# Designing a minibinder for ribosomal protein L11 methylase

The target is ribosomal protein L11 methylase from the Terrabacteria group.

Target sequence: MSYLHVQGHQSMTFDYRRNQAYYDALEKVITPDSVVLDLGSGAGIHGILAAKLGAKKVYLVEPQDIIAVANQIAQLNGFSDRIECLKGKIEEIDLPEKVDVIISVFTGNFLLEEDLLPSLFYARDKYLKPGGVLIPEGAVMEAVPVYAPEIYNANIAAWSQPHMEIDQSPGRTYASQAIYYRTSLSKAKYLAEPHDLLAMDFYQATSTYCQTQVNFTIKELGEEPGLCHGFAGWFRMQLGDTWLSTAPHEPALHWSPAFLPLDPPIEVTAGEEISFKLQRPPFGDWVWQVKTSKTQQLRSTFFSTPRTIKTIKKIAHDYQPQINEKGKAAMYVLSHSDGTFSIKELGHYVKKEYPQLFSSSEKAIDFVQNLVGSFS

Starting binder sequence: SRVEQVKELLAEVLNDPAYPDQPAQVKEQLQLYKRAVARGELTEGEAEAAMRIIMKMRDIIKLNRD

Computed backbone of the complex, before any changes:
Amino acid sequence: MSYLHVQGHQSMTFDYRRNQAYYDALEKVITPDSVVLDLGSGAGIHGILAAKLGAKKVYLVEPQDIIAVANQIAQLNGFSDRIECLKGKIEEIDLPEKVDVIISVFTGNFLLEEDLLPSLFYARDKYLKPGGVLIPEGAVMEAVPVYAPEIYNANIAAWSQPHMEIDQSPGRTYASQAIYYRTSLSKAKYLAEPHDLLAMDFYQATSTYCQTQVNFTIKELGEEPGLCHGFAGWFRMQLGDTWLSTAPHEPALHWSPAFLPLDPPIEVTAGEEISFKLQRPPFGDWVWQVKTSKTQQLRSTFFSTPRTIKTIKKIAHDYQPQINEKGKAAMYVLSHSDGTFSIKELGHYVKKEYPQLFSSSEKAIDFVQNLVGSFS
Amino acid sequence: SRVEQVKELLAEVLNDPAYPDQPAQVKEQLQLYKRAVARGELTEGEAEAAMRIIMKMRDIIKLNRD
Repeated sequence: MSYLHVQGHQSMTFDYRRNQAYYDALEKVITPDSVVLDLGSGAGIHGILAAKLGAKKVYLVEPQDIIAVANQIAQLNGFSDRIECLKGKIEEIDLPEKVDVIISVFTGNFLLEEDLLPSLFYARDKYLKPGGVLIPEGAVMEAVPVYAPEIYNANIAAWSQPHMEIDQSPGRTYASQAIYYRTSLSKAKYLAEPHDLLAMDFYQATSTYCQTQVNFTIKELGEEPGLCHGFAGWFRMQLGDTWLSTAPHEPALHWSPAFLPLDPPIEVTAGEEISFKLQRPPFGDWVWQVKTSKTQQLRSTFFSTPRTIKTIKKIAHDYQPQINEKGKAAMYVLSHSDGTFSIKELGHYVKKEYPQLFSSSEKAIDFVQNLVGSFS
Repeated sequence: SRVEQVKELLAEVLNDPAYPDQPAQVKEQLQLYKRAVARGELTEGEAEAAMRIIMKMRDIIKLNRD
């Protein structure tokens, strides 16, 4: 769902369990003298709660236009005199003062997705007063081997089923290298006790580099199949005195647990010890590896996409790009975007000039709208 | 030359004990690079870009041995 629309923020704004944990943490630290930064505020629920708790000043920082809705909510609830909304990235905005509290929602799925934490560390170093408070203040990544036939069959094994008598099994070798979010792991069965992978103190952290190795002891399975389809990965975060977990069996939150597949699934027996390695450089691909006494597998999101010789040519520093027809159409539109012509007129003109690119005037108008939205 | 460096890197990766266990698409991509080098299809800059990708593949493949 797009973050351009209010409904794209719905799962965050109405997440009562998350919002209550933030509120409880804020209640313990906010005073009438508190200056608060709500970093990546969205529609502003957490920063507005800080104002409700009596904060002197609250800065809502959000790069998207949803910040306008946050401003409207602040006005409606009587906080306009204490809430300042700033559209932009924290690295591009100058706050006029240091702050006592930084609120953030920069923990992605499996903690590190979207690579948002470096922006939190930037804000901390630049704007947090000595003795100031981070909410959350830290997080711990966790994992567990799982029996999870539903998510495995739907995303991995399904590629081996012919569709309309077309064999699509080459797709399986890429699908088994991806991490899956937004699919339920609530029915997944743990094959061991979960293990902590990485603990991060947001006051001290300077890197999001993940490299860890842990062992799991396979628990007594009873009549359950001893088949490991992969690993579930998640995190818990600390908000003051409260820990909030994104684990598969916890009540749902905005964040989704990760499924890290194996293919084929690995047979396991009770009492067996298996080794799990996880690696992710900042802004990089995940690598996960399992080793047992009988077998091993290594998977990486680096292998989840096809790469061709053409891919190599385009990333070479000596590549000499040539503009394609779509690029020529874009240059045509931009060169005529001098305030003289409407979007409708530009759409008609670009369709006339590049008729093979646009099957209708409405598609040409859409092209113009999308293009000029980035440059005007 | 960067092309000769790619040849040496490919030989290292293709002879790694973990190579036979790699997924088919990884093997296919490495064979494509080997063929492109043998045919002289890469500039020095393209060879450098290929090295970046193959080194990443090598580093991932090496984790199987540990």

All structures and outcomes here are computed predictions, not measurements.

## 1. K56L

Is binding to the target preserved in the K56L variant? No, predicted binding is reduced, so the starting design remains the running best. In the binder's third helix, Lys56 forms a salt bridge with target Asp285 and rests against Phe302. With leucine, the binder cannot be placed reliably, which may mean that this spot beside an acid prefers a polar side chain.

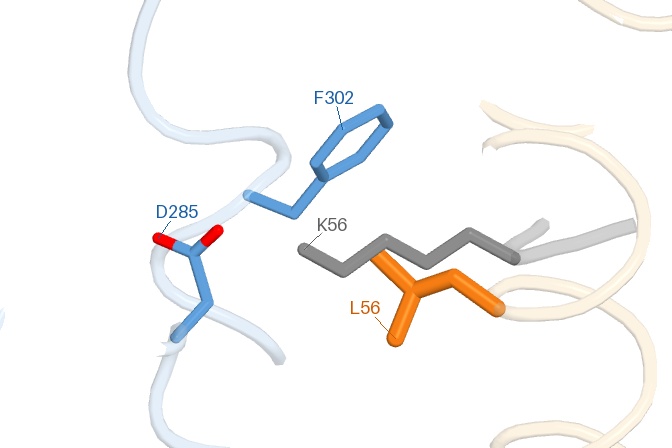
K56L is shown with the old side chain in gray, the new one in orange, and target Asp285 and Phe302 in blue. Throughout, dashed lines are the polar contacts of just the one model drawn; the text counts only contacts that most of the models share.

## 2. K34L+K56E+L63R

Following K34L+K56E+L63R, how does the binder compare with the running best? It is predicted to bind worse and is dropped. Beforehand, binder Lys34 has no lasting target contact, Lys56 pairs with target Asp285, and binder Leu63 meets target Val287 and Gln289. The variant's position is uncertain, and no single edit can be blamed.

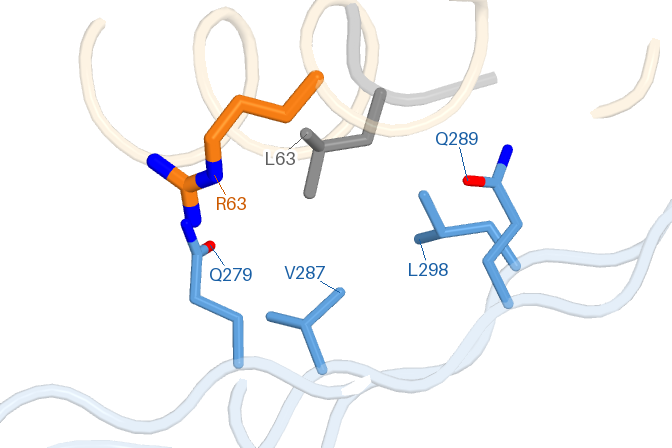
L63R is overlaid on the earlier design's pose, beside target Gln279, Val287, Gln289 and Leu298.

## 3. N64Y

How does N64Y affect this binder? It is predicted to outperform the running best and replaces it. Near the end of helix 3, binder Asn64 hydrogen-bonds to target Gln289 and Gln296 and touches Leu298. Tyrosine bonds to both glutamines through its backbone and lies along the target strand from Gln296 to Leu298. This broader packing may explain the gain, though contacts also shift elsewhere.

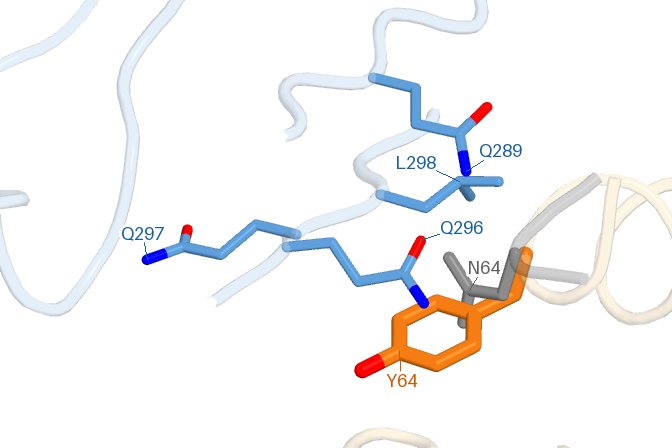
N64Y is shown with target Gln289, Gln296, Gln297 and Leu298.

## 4. A50F

Can A50F be regarded as beneficial for engagement of the target? Yes, it is predicted to be beneficial and is carried forward. Binder Ala50, in helix 3, reaches only target Ile312, whereas phenylalanine also reaches Ile309. The larger ring probably covers more of this target helix's hydrophobic face.

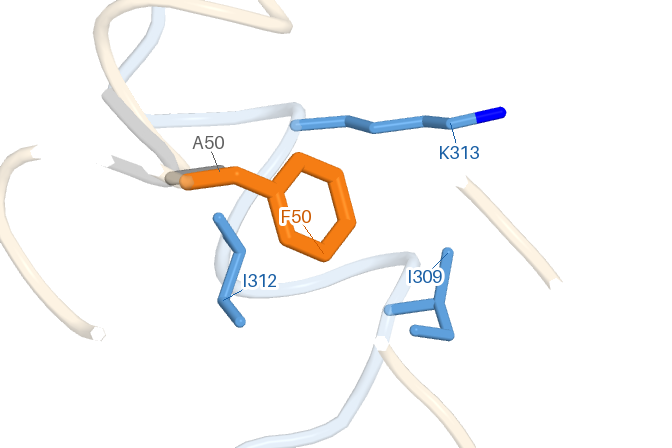
A50F is shown with target Ile309, Ile312 and Lys313.

## 5. Q25V+E46K+F50I

If the Q25V+E46K+F50I variant were made, would it lose grip on the target? Yes, its modelled grip loosens greatly, and it is discarded. Binder Val25 lacks glutamine's hydrogen bond to the backbone of target Phe303. Binder Lys46 gives up glutamate's contact with target Lys313, perhaps through charge repulsion, and binder Ile50 no longer reaches target Ile309. Any of these losses could contribute.

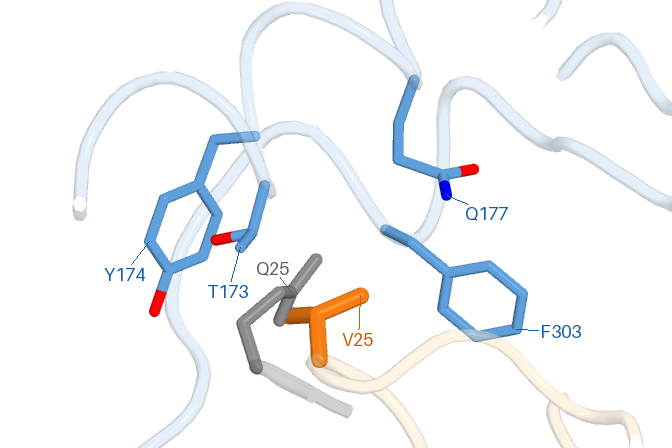
Q25V is shown with target Thr173, Tyr174, Gln177 and Phe303.

## 6. K56E

Does K56E compromise recognition of the target? No, predicted recognition is about the same, and the running best stands. In that design, binder Lys56 touches target Phe302 but no longer pairs with Asp285. Glutamate keeps the Phe302 contact despite bringing a like charge near Asp285, so a positive charge appears dispensable in this setting.

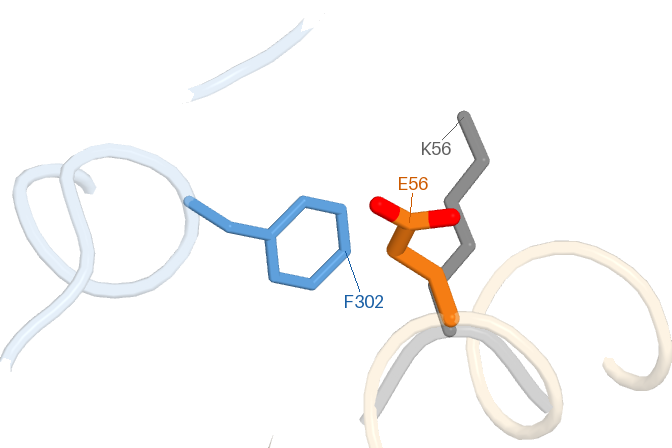
K56E is shown with target Phe302.

## 7. E44K+R58Y+Y64S

Is binding preserved in the E44K+R58Y+Y64S variant? Yes, predicted binding is essentially preserved, though the edits are not adopted. Binder position 44 only grazes target Asp318 with either charge, and binder position 58 has no stable partner before or after. Binder Ser64 retains only the contact with target Leu298. Tyrosine's wider contacts may be dispensable, or the other edits may offset their loss.

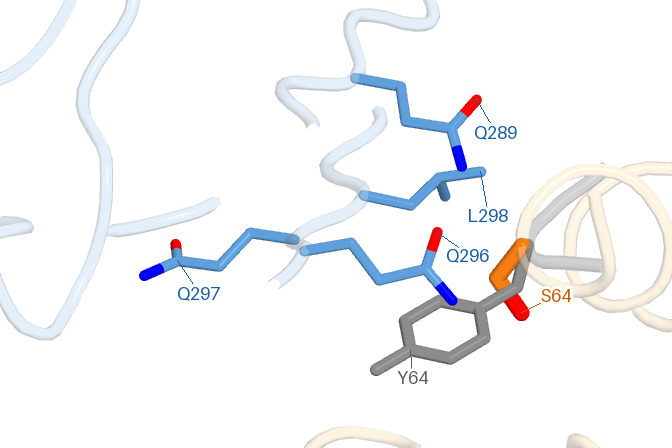
Y64S is shown with target Gln289, Gln296, Gln297 and Leu298.

## 8. R35Y

Following R35Y, how does the binder compare with the running best? It is expected to bind comparably, and the edit is not kept. Neither side chain at this position in binder helix 2 makes lasting contact with the target, which probably explains the indifference.

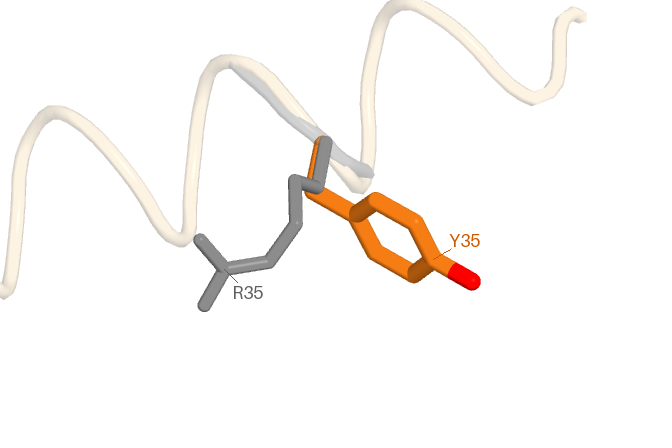
R35Y is shown with no target residue near enough to draw.

## 9. Y33N

What effect does Y33N have on this binder? It is predicted to underperform the running best and is set aside. Binder Tyr33, in helix 2, hydrogen-bonds to the backbone of target Arg307 and nestles against Ile309 and Ile312. The shorter, polar asparagine loses that bond and only brushes the isoleucines. Either loss might matter.

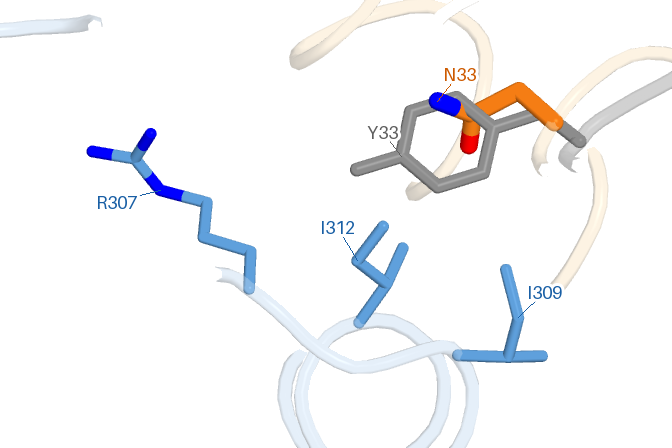
Y33N is shown with target Arg307, Ile309 and Ile312.

## 10. Y33F

Can Y33F be regarded as beneficial for engagement? No, it is predicted to be inconsequential, so tyrosine stays. Without a hydroxyl, binder Phe33 loses the bond to target Arg307 but still covers Ile309 and Ile312. Set beside Y33N, this suggests that the ring's packing matters more than the hydrogen bond.

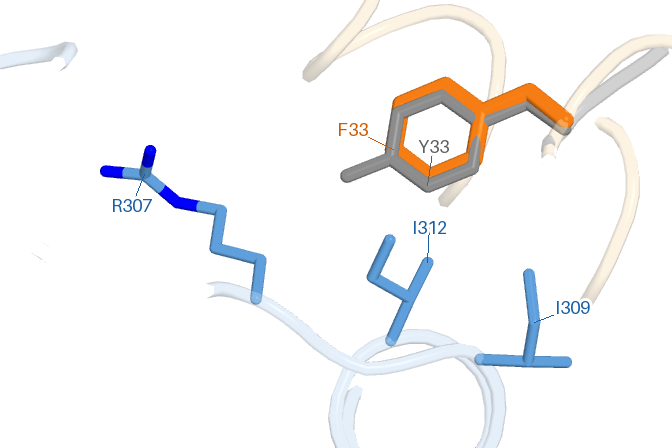
Y33F is shown with target Arg307, Ile309 and Ile312.

## 11. P23Y+E44K+Y64S

Would the P23Y+E44K+Y64S variant lose grip on the target? No, its modelled grip tightens, and it becomes the running best. In a binder loop, Pro23 only skims target Gln177 and Arg299. Tyrosine instead hydrogen-bonds to the backbone of target Leu298 and presses against Leu298 and Phe303.

Binder Lys44 still grazes target Asp318, and binder Ser64 again keeps only target Leu298. Those two edits brought no gain alongside R58Y, which points toward P23Y, although it is not tested alone.

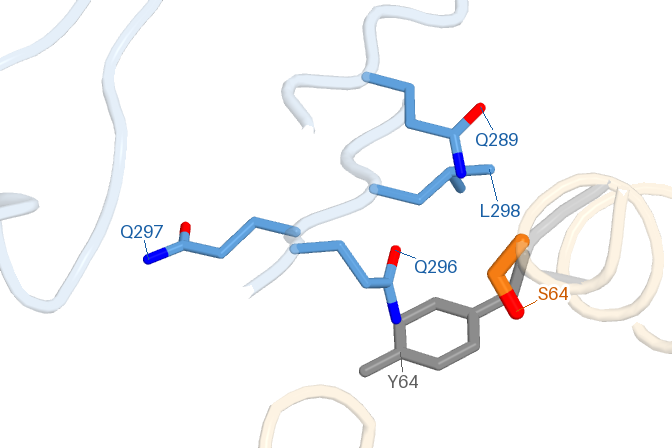
Y64S is shown in this variant beside target Gln289, Gln296, Gln297 and Leu298.

## 12. I54L

Does I54L compromise recognition of the target? Yes, predicted recognition suffers severely, and isoleucine stays. Neither residue at this position in binder helix 3 has a steady target partner, so direct contacts do not explain the result. Elsewhere, binder Tyr23 loses target Leu298, while binder Asp21 gains a salt bridge with target Arg299. The altered branching may disturb the binder's own packing and shift that loop.

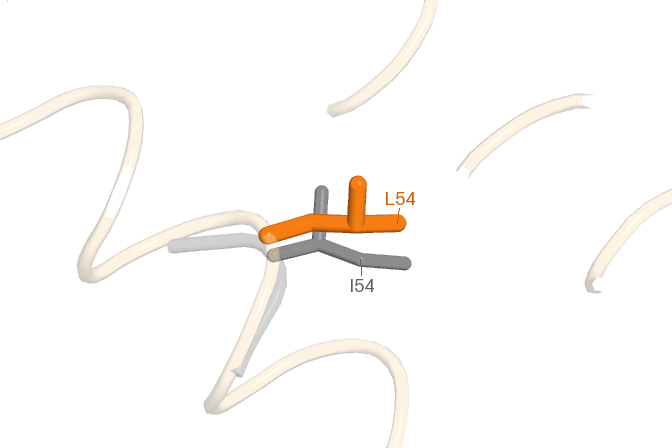
I54L is shown with no target residue close enough to appear.

## 13. Y23S+T43S+E46R

Is binding preserved in the Y23S+T43S+E46R variant? No, predicted binding falls sharply, and the variant is rejected. In the running best, binder Tyr23 meets target Leu298 and Phe303, binder Thr43 hydrogen-bonds to target Asp318, and binder Glu46 leans on target Lys313. No dependable arrangement of the complex emerges after the edits, and their effects cannot be separated.

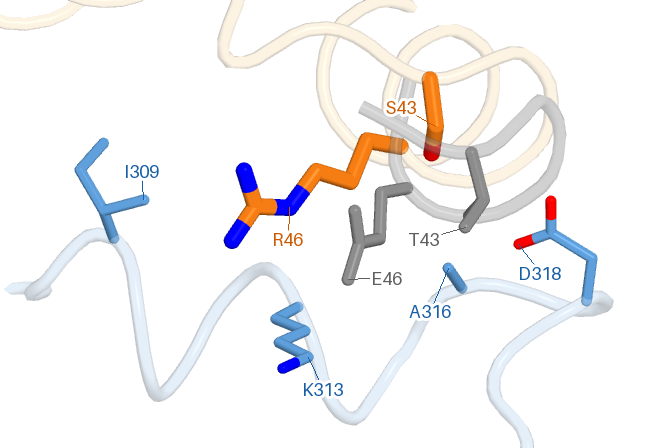
E46R and T43S are shown with target Ile309, Lys313, Ala316 and Asp318.

## 14. S64W

Following S64W, how does the binder compare with the running best? It is predicted to bind worse, so serine remains. Binder Ser64 touches only target Leu298, while tryptophan also spreads over target Lys277, Leu278, Gln279, Val287 and Gln289. However, binder Tyr23 loses its hold on target Leu298. Since tyrosine at position 64 helped before Tyr23 was present, the cost may come from large rings competing for one patch.

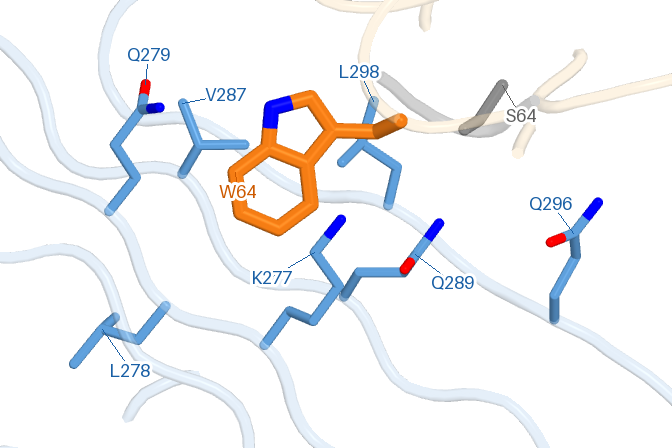
S64W is shown with target Lys277, Leu278, Gln279, Val287, Gln289, Gln296 and Leu298.

## 15. Y33V

How does Y33V affect this binder? It is predicted to fall far short of the running best and is dropped. Binder Val33 keeps none of tyrosine's contacts with target Arg307, Ile309 and Ile312, and binder Tyr23 also loses target Leu298. Hydrophobicity alone seems insufficient: the position probably needs the reach of a ring.

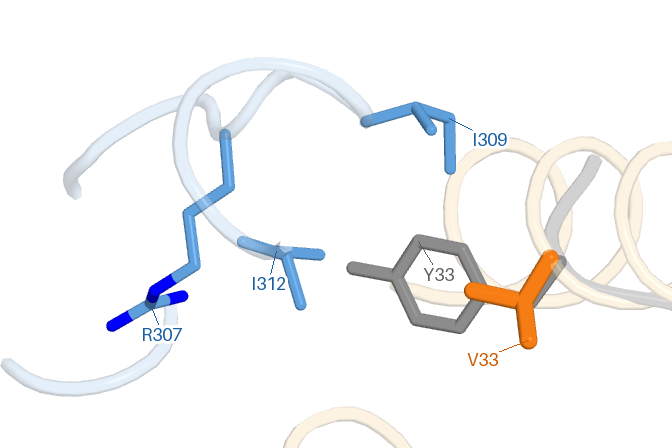
Y33V is shown with target Arg307, Ile309 and Ile312.

## What does this target want from a binder?

The overall best is variant 11, which carries P23Y+E44K+A50F+N64S relative to the start and is predicted to bind far better.

Final binder sequence: SRVEQVKELLAEVLNDPAYPDQYAQVKEQLQLYKRAVARGELTKGEAEAFMRIIMKMRDIIKLSRD

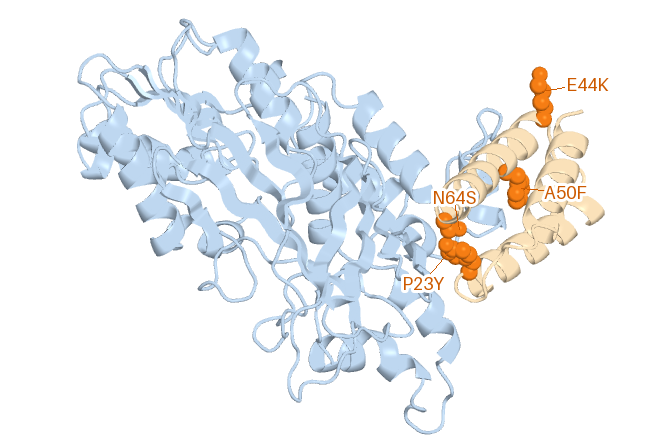
The final complex is shown with the target in pale blue, the binder in pale orange, and side chains that differ from the start as orange spheres.

The predictions favor aromatic rings against target Ile309 and Ile312: tyrosine or phenylalanine at binder position 33, and phenylalanine at 50. With less certainty, they favor tyrosine at binder position 23, spanning target Leu298 and Phe303, paired with a small residue at binder position 64.

In the final model, the binder's hydrophobic Val26, Ile53, Met57, Ile60 and Ile61 cover the patch around target Phe302 and Phe303. Polar binder residues complete the interface, with Gln25, Thr43 and Glu46 meeting the target's Phe303 backbone, Asp318 and Lys313, respectively. None of these binder positions is tested alone. Binder position 56 appears to accept either charge.

The predictions argue against short side chains at binder position 33, leucine at 56, and tryptophan at 64 alongside Tyr23. They also favor keeping Ile54, where even a conservative edit without direct target contact proves costly in the model.